Side-chain choices in a minibinder for a bacterial DUF4351 domain-containing protein

The binder covers a mostly helical surface of a bacterial DUF4351 domain-containing protein, where methionine, leucine and alanine side chains form a nonpolar patch among arginines and glutamates. The binder is 66 residues long and meets this surface with two helices.

Target sequence: MKGYEYQSDFAKKYVAQGRDLGRQEGRREGERAMLLRLLRARFGELPDAAVARIAGAETAALERWAERVLSAKTLADVLDGPS

Starting binder sequence: SELERLRAQEAALIAEISRLLRLLSAARDNPSEESDREIPILSAQLNDAITAYERVVARKNEVENS

At the start, Ile14 and Ile17 on the binder's first helix rest against target Leu70, and Ile17 also reaches Leu38. On the second helix, Ile50 and Tyr53 together cover target Met34, Arg37, Leu38, Ala41 and Arg42, while binder Asn47, Thr51 and Glu54 make polar contacts with Arg37. All structures and outcomes here are computed predictions, untested by experiment. Each round edits the binder of the best design so far and is compared with that design.

1. P40Y/I50L ranks worse and is set aside. Binder position 40 has no lasting contact with the target as either proline or tyrosine. Leu50 meets the same target residues as Ile50 did: Met34, Arg37 and Leu38. Isoleucine's branching may fit this site better, but the effects of the two edits cannot be separated.

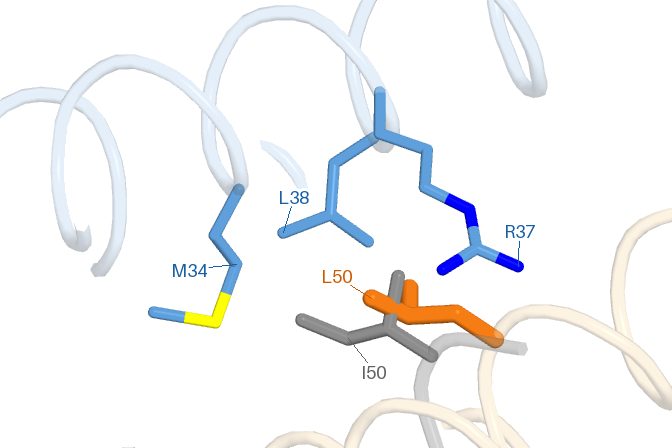
I50L beside target Met34, Arg37 and Leu38, with the old side chain in gray, the new one in orange and target residues in blue. Dashes in these pictures mark polar contacts in a single prediction; the description keeps to bonds found in a majority of the models.

2. I17V leaves the ranking about the same. Valine, one carbon shorter, keeps the contact with target Leu70 but no longer reaches Leu38. That loss appears to cost little, and the starting design remains the best so far.

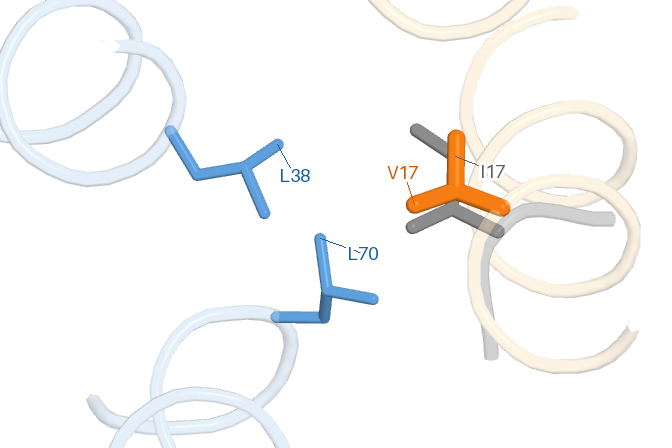
I17V with target Leu38 and Leu70.

3. For S18T/I50W, the predicted effect is strongly negative. Binder Ser18 only grazed target Leu70, whereas Ile50 sat among Met34, Arg37 and Leu38. The edited binder cannot be placed reliably on the target. Tryptophan may be too large for the space that isoleucine filled, though this round alone cannot show it. Neither edit is kept.

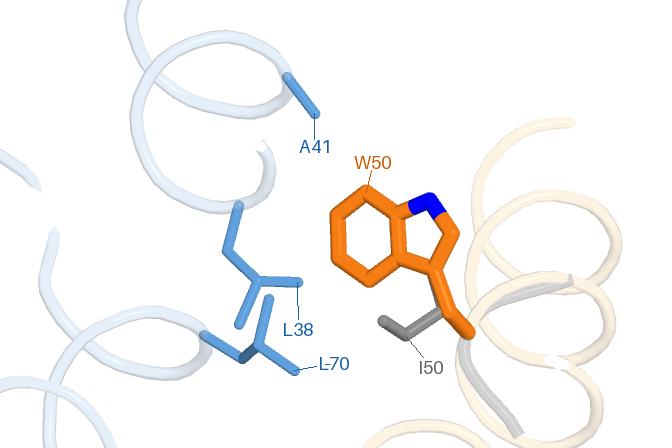
I50W with target Leu38, Ala41 and Leu70, the old binder overlaid on the new pose.

4. I14A ranks better and gives the new best design so far. Alanine still lies against target Leu70, and farther along the helix binder Ser25 gains a hydrogen bond to target Glu63. One reading is that the smaller side chain lets the first helix settle more comfortably while preserving the nonpolar contact.

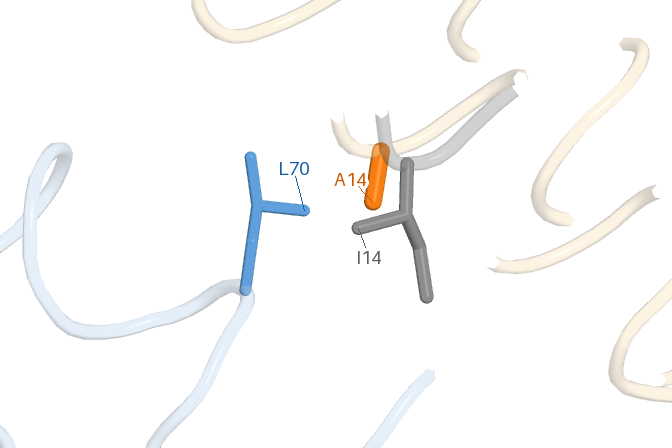
I14A next to target Leu70.

5. Y53R/E54K ranks far worse and is dropped. Binder Tyr53 had covered target Leu38, Ala41 and Arg42, and Glu54 had formed a salt bridge with target Arg37. The variant has no dependable placement. Putting positive charges beside these arginines probably replaces packing and attraction with repulsion.

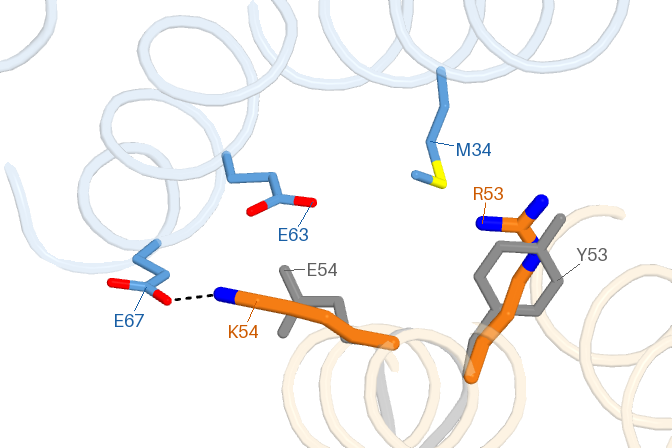
Y53R/E54K with target Met34, Glu63 and Glu67, the old binder overlaid on the new pose.

6. The predicted effect of A14I/L46D is negative, so the binder keeps Ala14 and Leu46. Position 14 contacts target Leu70 either way, and position 46 only brushes target Met34 before and after. Undoing the favorable edit of round 4 could explain the decline, which leaves any cost of a carboxylate near methionine uncertain.

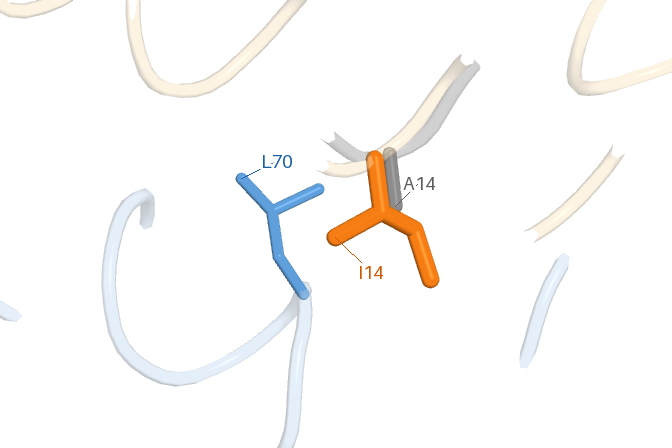
A14I next to target Leu70.

7. E54Q ranks worse and is not carried forward. Glutamine trades the salt bridge to target Arg37 for a hydrogen bond and adds contact with Ala41. Elsewhere, binder Ser25 loses its bond to target Glu63, and binder Tyr53 comes off target Leu38. Because glutamine and glutamate are nearly equal in size, the negative charge is probably what matters.

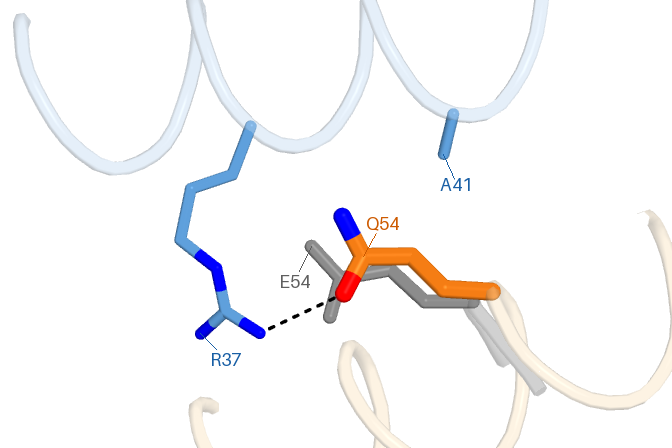
E54Q with target Arg37 and Ala41.

8. With P31S/L46Y, the predicted effect is neutral. Binder position 31, in the loop between the helices, makes no steady contact in either form. Tyr46 rests on target Met34, which leucine only skimmed, but the fuller contact brings no net gain in this pair, and the edits are left behind.

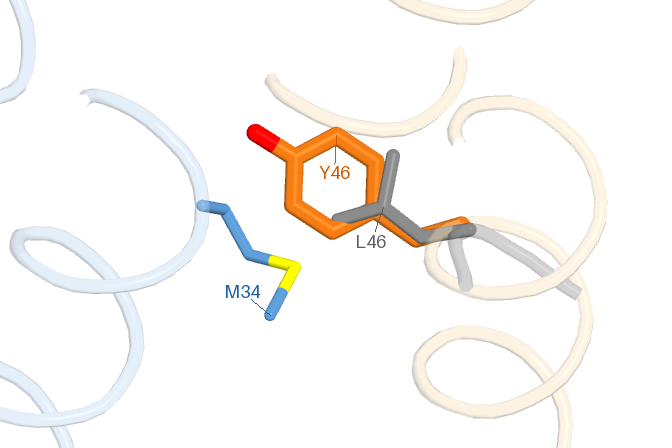
L46Y next to target Met34.

9. R28V/Y53I has a strongly negative predicted effect and is discarded. Binder Arg28 had lain along target Arg27, and Tyr53 across Leu38, Ala41 and Arg42. The new arrangement is too uncertain to read. Both replacements are shorter and branch at the beta carbon, so they may fail to span those surfaces, although either could be responsible.

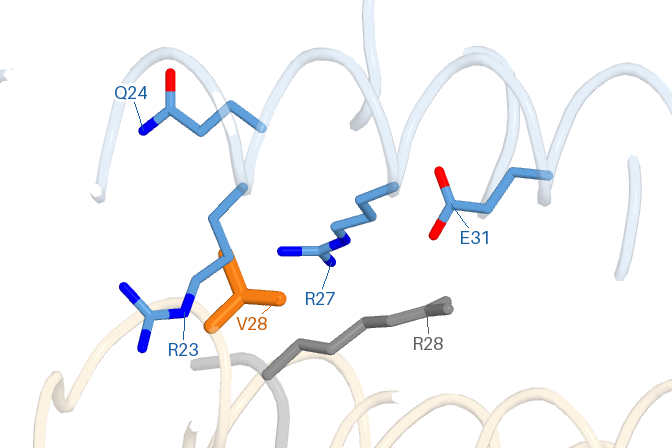
R28V with target Arg23, Gln24, Arg27 and Glu31.

10. I50E/T51E ranks far worse, and the best design so far stands. The edits replace binder Ile50, which contacted target Met34, Arg37 and Leu38, and Thr51, which hydrogen-bonded to Arg37. No convincing complex is predicted. Glutamate can pair with arginine, but burying a charge against methionine and leucine likely costs more than such pairing returns.

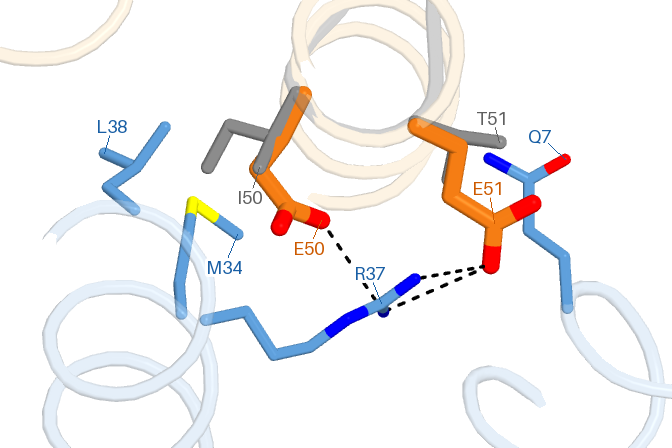
I50E/T51E with target Gln7, Met34, Arg37 and Leu38, the old binder overlaid on the new pose.

11. S18T makes no appreciable difference to the ranking and is not adopted. Threonine, like serine, makes only glancing contact with target Leu70. Its neutrality here points to I50W as the likely cause of the decline in round 3.

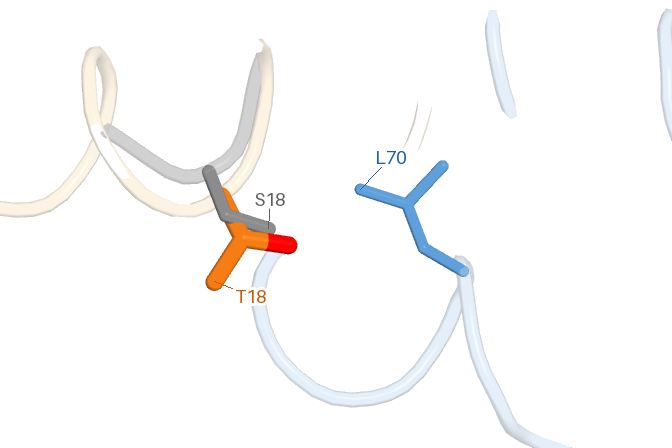
S18T next to target Leu70.

12. The predicted effect of E16R/L21A is positive, and both edits join I14A in the best design so far. Binder position 16 has no stable target contact before or after. Leu21 had pressed on target Met34 and Ala66, whereas alanine scarcely reaches Met34. The contacts do not explain the gain. Leucine may have fitted awkwardly, or the charge reversal at position 16 may act indirectly.

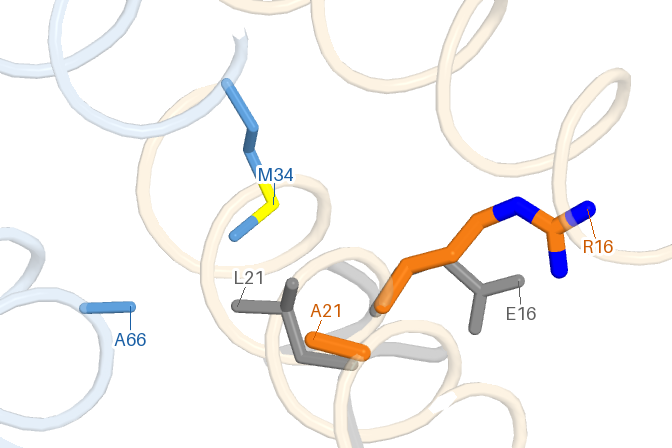
E16R/L21A with target Met34 and Ala66.

13. I17F/S25D ranks far worse and is rejected. Phe17 keeps the contacts with target Leu38 and Leu70 and adds Met34. Binder Ser25 had hydrogen-bonded to target Arg27 and Glu63, and aspartate forms a salt bridge with Arg27 but lies close to target Glu31 and Glu63. Repulsion among the carboxylates is a plausible cause, as is crowding by the new ring.

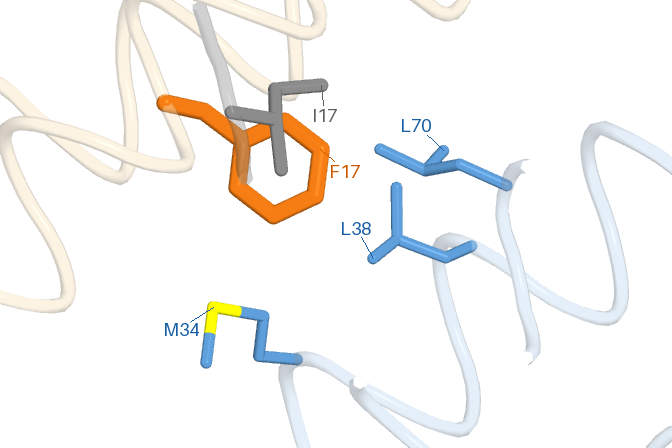
I17F with target Met34, Leu38 and Leu70.

14. I17V, now made alongside binder Ala14, Arg16 and Ala21, ranks about level with the best design so far. This time valine retains both target Leu38 and Leu70. The site seems to accept either branched aliphatic residue, and Ile17 stays.

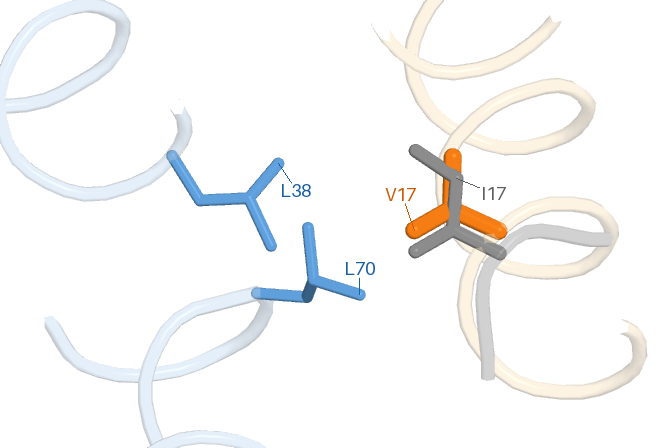
I17V with target Leu38 and Leu70.

15. For Y53Q/E54W, the predicted effect is large and negative. Binder Tyr53 had spanned target Leu38, Ala41, Arg42 and Leu70, and Glu54 had paired with Arg37. The variant finds no well-defined position and is dropped. A ring at position 54 apparently cannot make up for losing both the ring at 53 and the salt bridge.

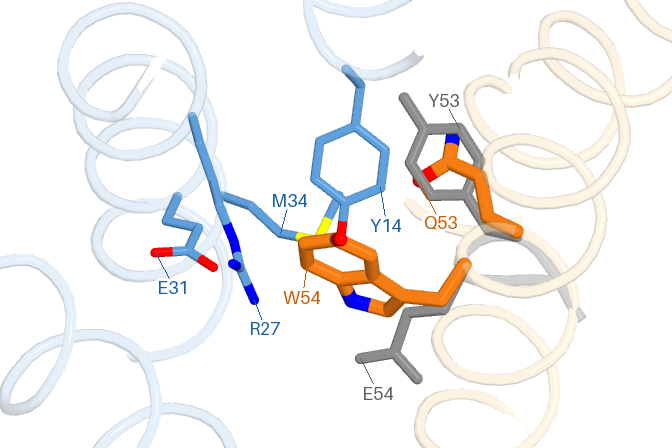
Y53Q/E54W with target Tyr14, Arg27, Glu31 and Met34, the old binder overlaid on the new pose.

16. D29E/Y53F ranks worse and is not kept. Binder Glu29 preserves the salt bridge that aspartate made with target Arg27. Phe53 holds on to target Leu38 and Arg42 but loses Ala41 and Leu70. This suggests that the tyrosine hydroxyl helps extend or seat the ring, although the longer side chain at position 29 may also contribute.

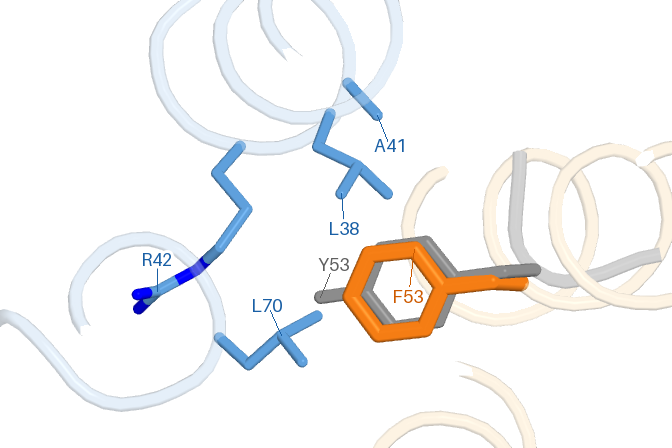
Y53F with target Leu38, Ala41, Arg42 and Leu70.

17. L46F ranks far worse, so leucine remains. Binder Leu46 by now sits against target Met34, and with phenylalanine the binder's placement becomes unreliable. Ring size alone is a poor explanation, since tyrosine was tolerated in round 8. The intervening edits may have left less room, or the hydroxyl or the accompanying P31S may have mattered.

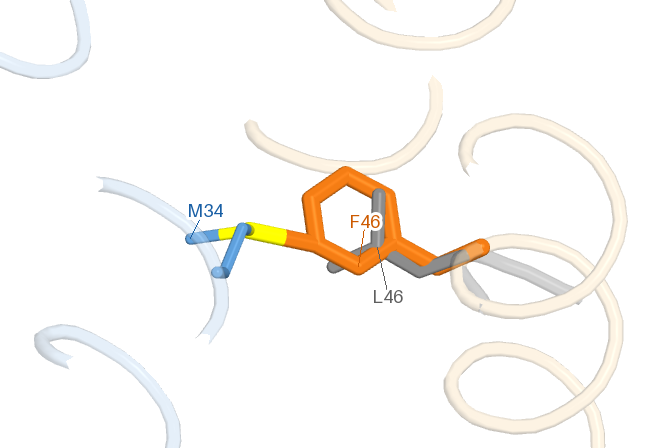
L46F next to target Met34.

18. A21R/R28Y has a positive predicted effect, and both edits are kept. Where alanine hardly met target Met34, binder Arg21 lies along Met34, Ala66 and Glu67 and forms salt bridges with Glu63 and Glu67. Its hydrocarbon stem and charged tip seem well matched to this boundary between nonpolar and acidic surface. Binder Tyr28 keeps the contact with target Arg27 and adds Arg23. Elsewhere, binder Arg22 pairs with target Glu67, while binder Asp36 and the backbone of Ala27 engage target Arg23. The credit belongs to the pair, since neither edit is tested alone.

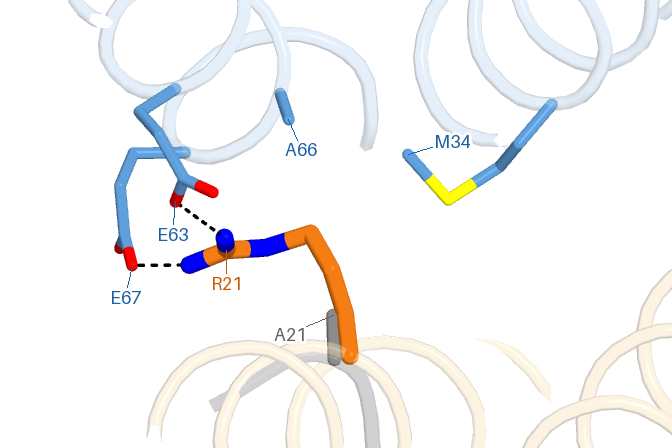
A21R with target Met34, Glu63, Ala66 and Glu67.

The best design overall is that of round 18, which differs from the start by I14A/E16R/L21R/R28Y. It ranks far better than the starting design, and its interface is predicted with confidence.

Final binder sequence: SELERLRAQEAALAARISRLRRLLSAAYDNPSEESDREIPILSAQLNDAITAYERVVARKNEVENS

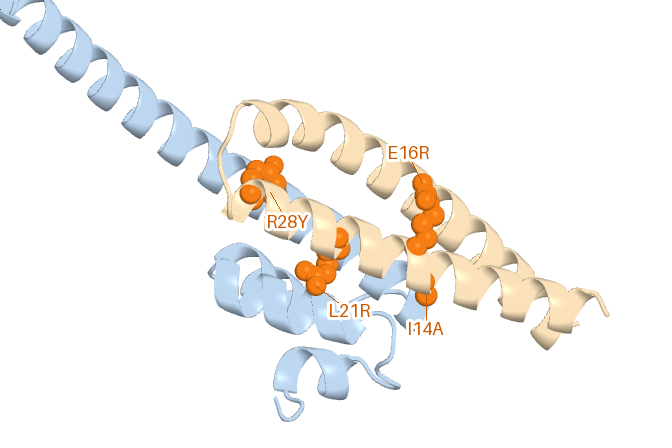
The whole final complex, with the target in pale blue, the binder in pale orange and side chains that differ from the start as orange spheres.

Against this target, the predictions favor a closely fitted nonpolar center bordered by complementary charges. On the binder's second helix, they favor isoleucine at 50 over target Met34 and Leu38, tyrosine at 53 across Leu38, Ala41, Arg42 and Leu70, and leucine at 46 beside Met34. Binder position 54 is best left as glutamate, pairing with target Arg37 alongside hydrogen bonds from binder Asn47 and Thr51.

On the first helix, they favor small alanine at 14 and isoleucine or valine at 17, both facing target Leu70. Arginine at 21, reaching target Glu63 and Glu67, is favored together with tyrosine at 28 against target Arg23 and Arg27. The clearest things to avoid in the binder are loss of the negative charge at 54 and phenylalanine at 46. Paired edits also argue, less directly, against bulk or charge at 50, replacing Tyr53, and combining a ring at 17 with an acid at 25.